# Side-chain swaps in a minibinder against a Pseudoruegeria SCP-2 sterol transfer family protein

Target sequence: MSEFIEKVVNGFNKNLGGKEIDASFKFVFPEGTVLVDQSGAREEDGPADCTLTMKSETFIGLIKGEVNPAKAFMLGKIKISGNVMQARKLGELLG

Starting binder, 83 residues: SLMSRKQRLALGFLLAIAGMVEDPGVSAKDAVEFLGKQIESDEDLEIIEEEIKENEEYVPKEIHEKFKKEFEKFKKEFKKRNN

Folding the sequences together gives this model.
Amino acid sequence: MSEFIEKVVNGFNKNLGGKEIDASFKFVFPEGTVLVDQSGAREEDGPADCTLTMKSETFIGLIKGEVNPAKAFMLGKIKISGNVMQARKLGELLG
Amino acid sequence: SLMSRKQRLALGFLLAIAGMVEDPGVSAKDAVEFLGKQIESDEDLEIIEEEIKENEEYVPKEIHEKFKKEFEKFKKEFKKRNN
Repeated sequence: MSEFIEKVVNGFNKNLGGKEIDASFKFVFPEGTVLVDQSGAREEDGPADCTLTMKSETFIGLIKGEVNPAKAFMLGKIKISGNVMQARKLGELLG
Repeated sequence: SLMSRKQRLALGFLLAIAGMVEDPGVSAKDAVEFLGKQIESDEDLEIIEEEIKENEEYVPKEIHEKFKKEFEKFKKEFKKRNN
């Protein structure tokens, strides 16, 4: 497990405490894949309701507020697939 | 937390727009209803209005115009409920 993936997993698990999510998310990075659901976050590749694909620097920029999400999506820096409209709890996962 | 309130709303806007771009079955009404569940205050409305303005040149024109029109309807209803 890379240092980047470890930080992502730990960050999601810290933020999931006490929060309800009703969908599963998969974050695909060159460094590895993180699967997140109500049970927690882990490095794992498998089925998810919504899949987000991006470079690690894009994810870091999103967290730091340096990358606008919609702009990054329209410029092809973020690929989103699956049931996007069921991903309404994604904000709670990240905050 | 990983993201601020403003950042989480920007992510919500992304998901709403991505829904419309990626799925022809997702209407502007669907997208605004999705995003509207995350809006709790007039400050949240202002954040989304800035996202709409900031992304006018990146979002396809038809999608942007339909979303903006539906969001204005949502904004009027939101202000009636909270007034």

The site was mostly helical. Binder helix 1 lay along a largely nonpolar target surface that included Pro69, Ala70, Phe73, Ile80, Val84 and Leu90. The binder's N-terminal loop met target Ile63 and Leu94, helix 2 sat near Met85 and Arg88, and helix 3 reached Asn68 and Lys71.

All structures and binding outcomes here were predicted, and none was measured. Each variant was built on the running best and compared with it.

## Ala10 to Gln and Leu14 to Ile

Binder Ala10 touched target Pro69, while its helix 1 neighbor Leu14 lay against Pro69, Ala70, Phe73 and Ile80. The pair of swaps ranked far worse and was dropped. No reliable bound arrangement emerged, so there were no new contacts to read. Isoleucine branches close to the backbone and may have fitted poorly, but neither swap was tested alone.

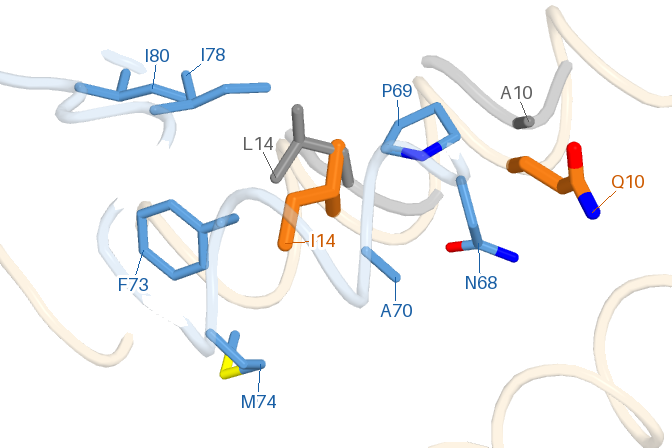
Binder Ala10 to Gln and Leu14 to Ile near target Pro69, Ala70, Phe73 and Ile80, with old side chains gray, new ones orange and target residues blue. Dashes in these pictures mark polar contacts in a single prediction; the text follows the consensus of the predictions, so the two can differ.

## Leu15 to Phe

On binder helix 1, Leu15 contacted target Val84, Ala87 and Leu90. Predicted affinity was higher with Phe, and this became the running best. The ring kept those partners and also reached the strand residues Leu52 and Ile80, probably filling a hydrophobic hollow more completely.

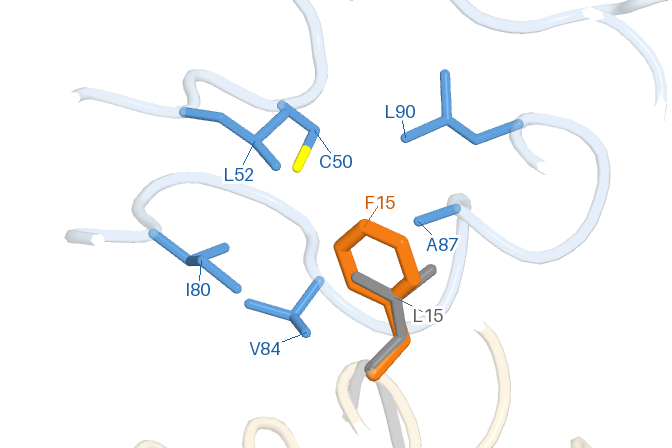
Binder Leu15 to Phe among target Leu52, Ile80, Val84, Ala87 and Leu90.

## Gln7 to Ala

Binder Gln7, early in helix 1, hydrogen-bonded to the backbone of target Leu62 and Ile63 and rested against Gly65. The modelled interaction got much weaker. Alanine only grazed Leu62 and Gly65, and its methyl group cannot hydrogen-bond. The glutamine amide likely anchored this end of the helix, and it was retained.

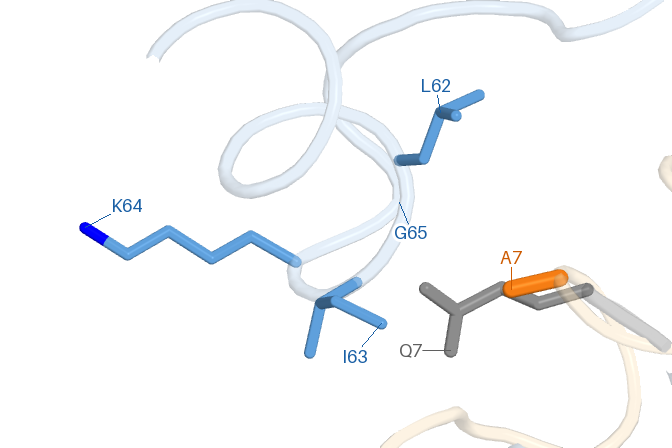
Binder Gln7 to Ala beside target Leu62, Ile63 and Gly65.

## Phe13 to Tyr and Glu22 to Asn

In binder helix 1, Phe13 touched target Ala70 and Glu22 leaned on Phe73. This variant was predicted to bind more tightly, and both swaps joined Phe15 in the running best. Tyr13 still touched Ala70, while Asn22 hydrogen-bonded to the backbone of Ile80. Replacing a charge beside an aromatic ring with a neutral hydrogen-bonding group is a plausible explanation, though Tyr13 may also have contributed.

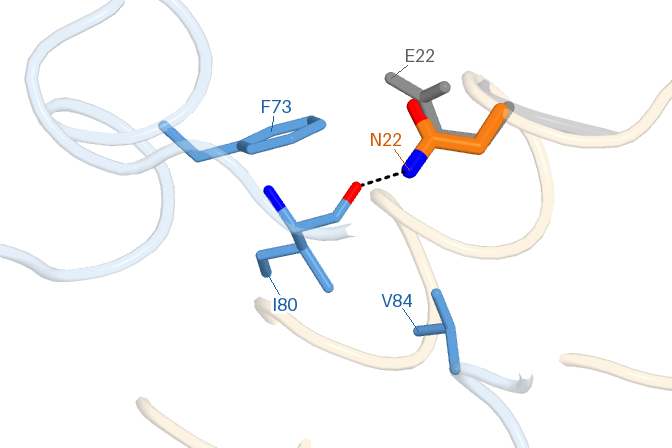
Binder Glu22 to Asn near target Phe73, Ile80 and Val84.

## Leu11 to Ile and Ala18 to Phe

In the running best, binder Leu11 contacted target Pro69, and Ala18, two helical turns along, contacted Phe73. Together the swaps ranked worse and were discarded.

Ile11 added Leu90, and Phe18 added Ile80 and Val84. However, binder Val21 lost Phe73, Phe15 lost Ala87, and Gln7 traded its bond to the Ile63 backbone for one to Val67. The bulky ring may have displaced the helix, although Ile11 could share the blame.

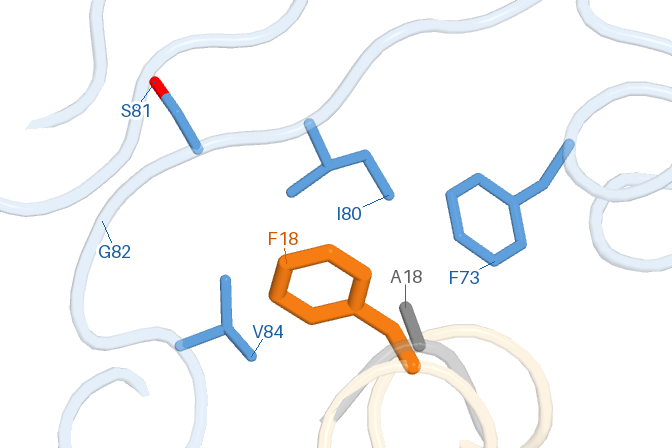
Binder Ala18 to Phe facing target Phe73, Ile80 and Val84.

## Leu2 to Phe and Lys37 to Gly

Binder Leu2, in the N-terminal loop, touched target Ile63 and Leu94 and shared a backbone hydrogen bond with Leu94. Lys37, in helix 2, lay against Arg88. Predicted affinity hardly moved, so the running best stood. Phe2 kept the old contacts and added Gly11 and Phe12, while Gly37 made no lasting contact. Either both swaps mattered little or their effects cancelled.

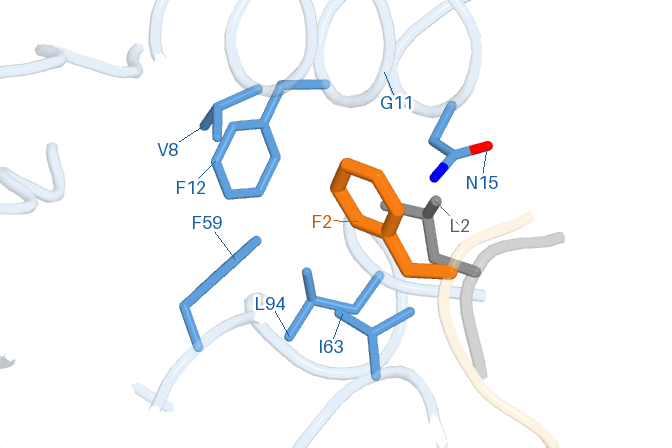
Binder Leu2 to Phe near target Gly11, Phe12, Ile63 and Leu94.

## Phe15 to Leu and Asn22 to Gln

Binder Phe15 sat among target Leu52, Ile80, Val84, Ala87 and Leu90, and Asn22 bonded to the Ile80 backbone. The variant ranked about the same and was not kept. Leu15 gave up Leu52 and Ile80, while Gln22 held the hydrogen bond and also touched Phe73. Since Phe had beaten Leu on its own earlier, the longer amide may have offset the loss of the ring.

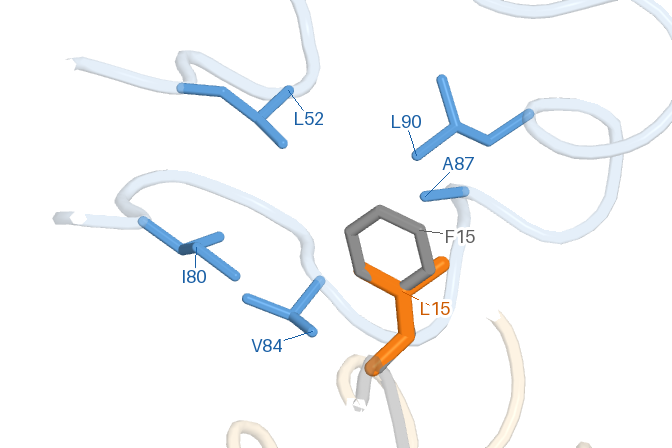
Binder Phe15 to Leu among target Leu52, Ile80, Val84, Ala87 and Leu90.

## Leu14 to Phe

Binder Leu14 rested on target Pro69, Ala70, Phe73 and Ile80. With Phe there, the modelled interaction was about as strong, and Leu stayed. The ring met the same partners, while binder Asn55 lost its bond to Asn68. This patch apparently accepted a larger hydrophobe without rewarding it.

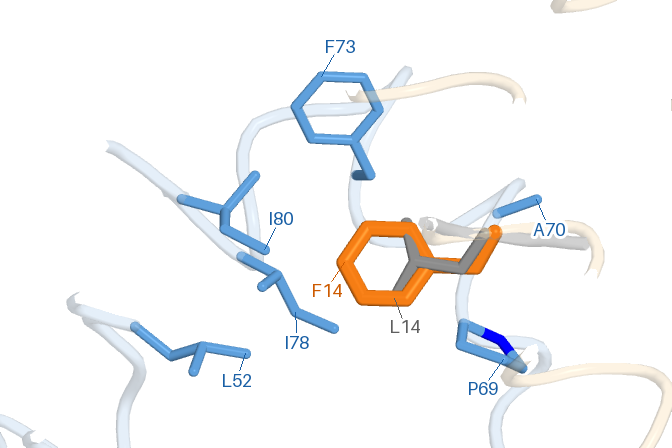
Binder Leu14 to Phe against target Pro69, Ala70, Phe73 and Ile80.

## Ala10 to Asn

Binder Ala10 touched only target Pro69. The swap left the ranking essentially unchanged and was not adopted. Asn10 also touched Pro69 and gained no hydrogen bond to the target, suggesting room for an amide but little use for one.

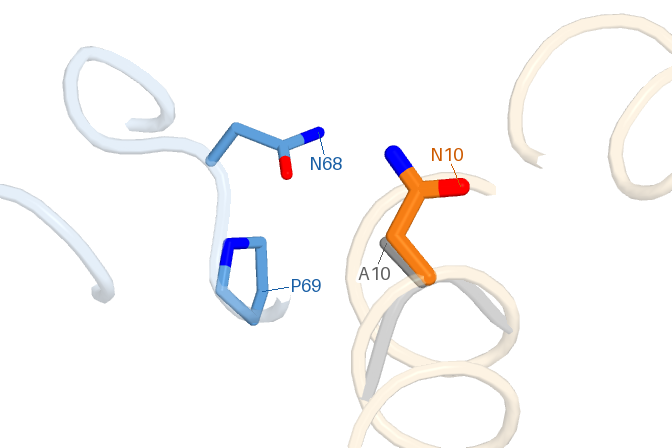
Binder Ala10 to Asn beside target Asn68 and Pro69.

## Ala18 to Lys

The methyl group of binder Ala18 faced target Phe73. Lysine was predicted to bind far more weakly and was rejected. It reached Ile80 and Val84 and bonded to the Ile80 backbone, but binder Asn22 lost its own bond there. Val21 left Phe73, and Gln7 again switched from Ile63 to Val67. Crowding probably unseated the helix, and a charge in such nonpolar surroundings may have added to the cost.

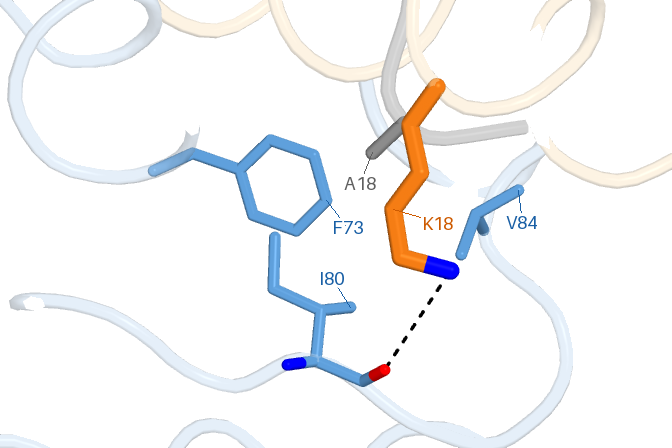
Binder Ala18 to Lys near target Phe73, Ile80 and Val84.

## Ala18 to Ile

Here the same binder alanine, next to target Phe73, became a branched hydrophobe. Predicted affinity was much lower, so Ala remained. Ile18 contacted Phe73, Ile80 and Val84, yet Gln7, Val21 and Asn22 were disturbed just as with lysine. Because charged and nonpolar replacements both did badly, size was the likeliest problem.

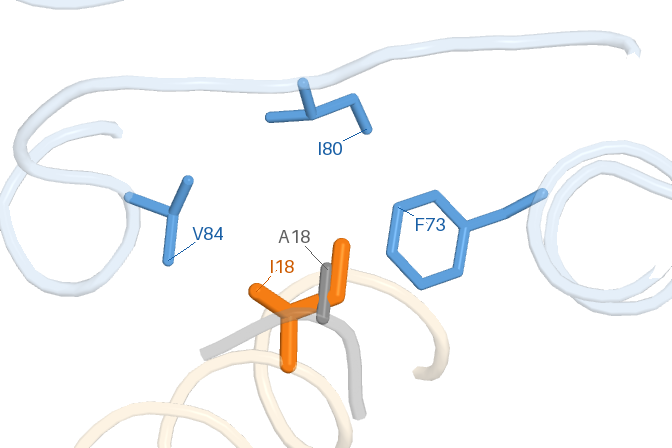
Binder Ala18 to Ile near target Phe73, Ile80 and Val84.

## Ala10 to Leu

Binder Ala10, resting on target Pro69, was given a larger nonpolar side chain. The variant was predicted to bind about as well and was set aside. Leu10 found no partner beyond Pro69, and binder Asn55 lost its bond to Asn68. With Asn also tolerated, position 10 looked permissive. That casts some suspicion on Ile14 in the first variant, without clearing Gln10.

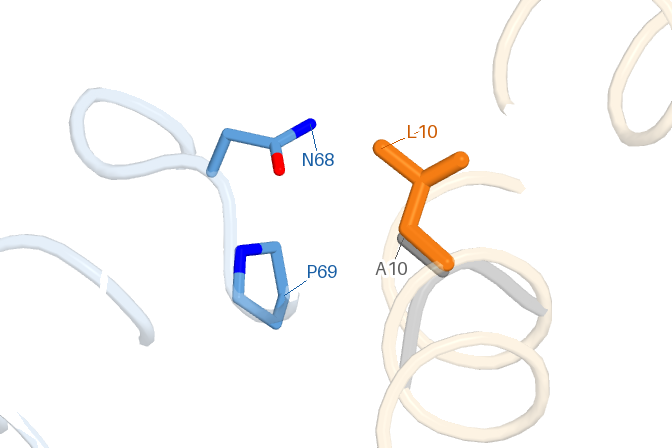
Binder Ala10 to Leu beside target Asn68 and Pro69.

## Leu11 to Trp

Binder Leu11 contacted target Pro69 from helix 1. Tryptophan made no real difference to predicted affinity, and the running best held. The indole also reached Leu62, Gly91 and Leu94, but binder Leu2 lost Ile63 and Leu94, backbone bond included. New packing may simply have replaced what the loop had provided.

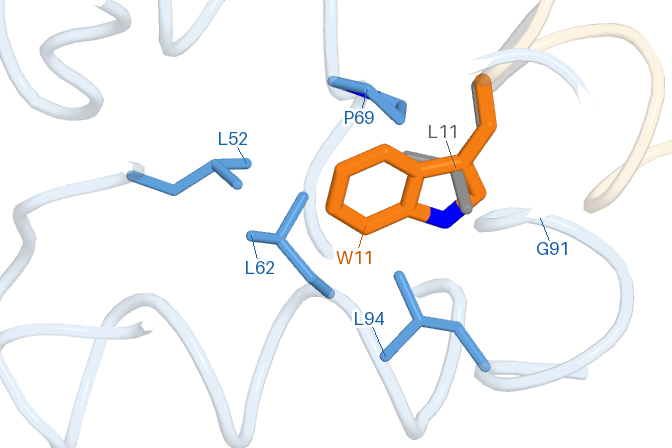
Binder Leu11 to Trp among target Leu62, Pro69, Gly91 and Leu94.

## Leu2 to Arg

Binder Leu2 lay against target Ile63 and Leu94, with a backbone bond to the latter. The Arg variant ranked level with the running best and was not carried forward. Arg2 made a backbone bond to Gly95 instead, while binder Met3 gained Gly95 and lost both Leu62 and its bond to Leu94. The loop seemed able to rearrange at little cost.

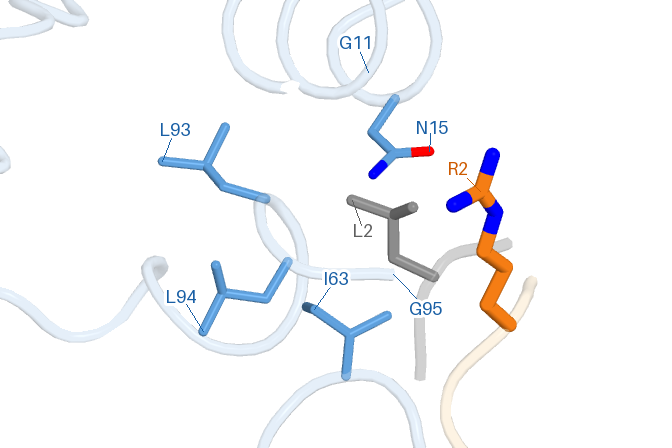
Binder Leu2 to Arg near target Ile63, Leu94 and Gly95.

## Ala16 to Gly and Glu54 to Lys

Binder Ala16, in helix 1, only brushed target Met85, as Glu54, in helix 3, did Asn68. The modelled interaction stayed much the same, and neither swap was kept. Both new residues remained marginal, which may explain the small effect. Nearby, binder Glu51 lost its bond to Asn68, Tyr58 lost Leu75, and Asn55 gained Ala70.

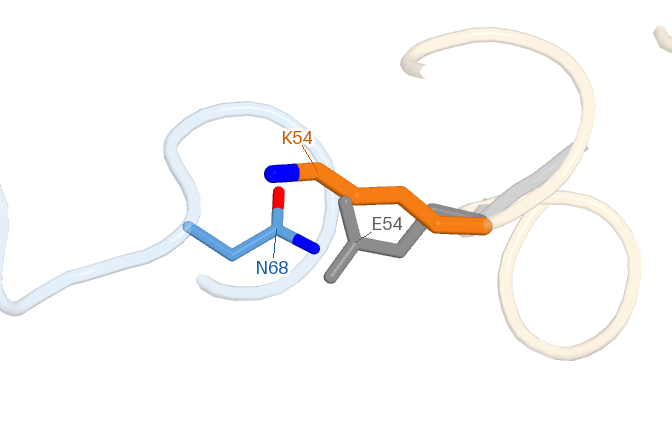
Binder Glu54 to Lys near target Asn68.

## Leu11 to Asn

Binder Leu11 offered a nonpolar side chain to target Pro69. Asparagine was predicted to bind worse, so Leu stayed. Asn11 made only glancing contact with Pro69, Gly91 and Leu94. Given that Trp was tolerated, this position probably needed hydrophobic bulk that a short polar group could not supply.

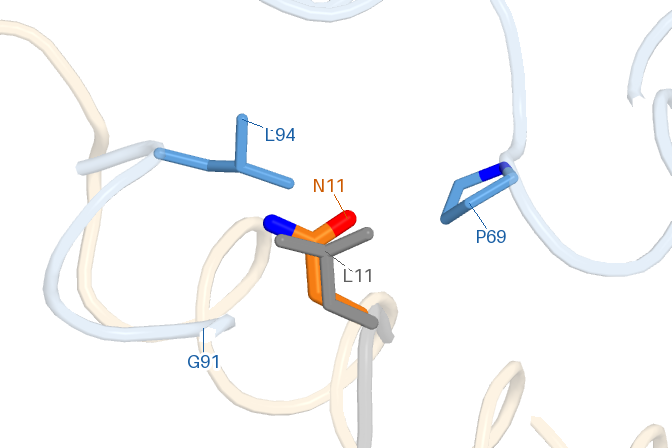
Binder Leu11 to Asn near target Pro69, Gly91 and Leu94.

## Asn55 to Tyr

From helix 3, binder Asn55 hydrogen-bonded to target Asn68 and the backbone of Lys71. Tyrosine ranked far worse and was dropped. It still bonded to Asn68 and lay against both residues, but the Lys71 backbone bond disappeared. Binder Tyr58 lost Leu75, Pro60 lost Met74, and Gln7 shifted from Ile63 to Val67. The ring likely pushed this flank of the binder out of position.

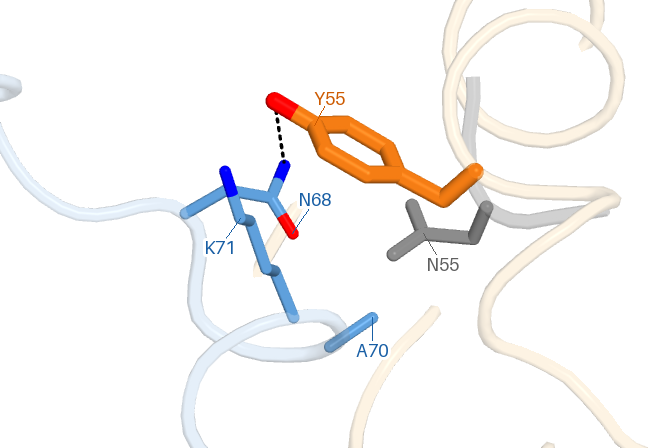
Binder Asn55 to Tyr beside target Asn68, Ala70 and Lys71.

## Glu54 to Leu

Binder Glu54 sat on helix 3, scarcely reaching target Asn68. Predicted affinity was about the same with Leu, and the running best was unchanged. Leu54 had no consistent target contact, as would be expected of a position at the fringe of the interface.

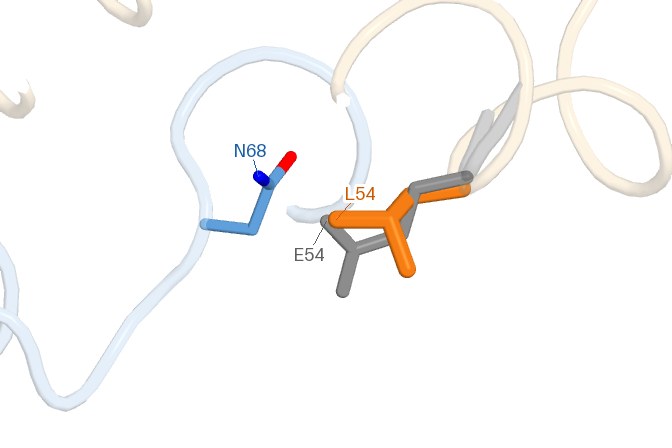
Binder Glu54 to Leu near target Asn68.

## The overall best design

The best design carried Phe13 to Tyr, Leu15 to Phe and Glu22 to Asn. It ranked far better than the start, and its interface was predicted with confidence.

Final sequence: SLMSRKQRLALGYLFAIAGMVNDPGVSAKDAVEFLGKQIESDEDLEIIEEEIKENEEYVPKEIHEKFKKEFEKFKKEFKKRNN

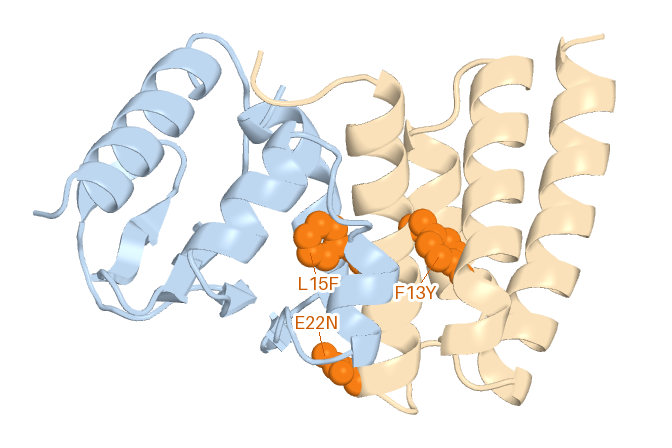
The final complex, with the target pale blue, the binder pale orange and side chains that differ from the start as orange spheres.

## What this target wants from a binder

The predictions favored a close-seated helix 1 with hydrophobes facing the target. That meant Phe at binder position 15, reaching target Leu52 and Ile80, Leu or Phe at 14 over Pro69 and Phe73, and Leu or Trp at 11. Position 18, against target Phe73, did best as a small Ala.

Around this core, the models favored amides that bond to the target backbone: binder Gln7 to Leu62 and Ile63, and Asn55 to Lys71. Asn or Gln at 22, bonding to Ile80, also looked suitable, though neither was tested alone, and nor was Tyr13. Binder positions 2, 10 and 54 tolerated varied chemistry without predicted gain.

The predictions argued against bulk at 18, a large ring at 55, trimming Gln7 and a short polar residue at 11, with Ile at 14 an unproven suspect. Extra contacts brought no predicted benefit when they came at the cost of the binder's existing anchors.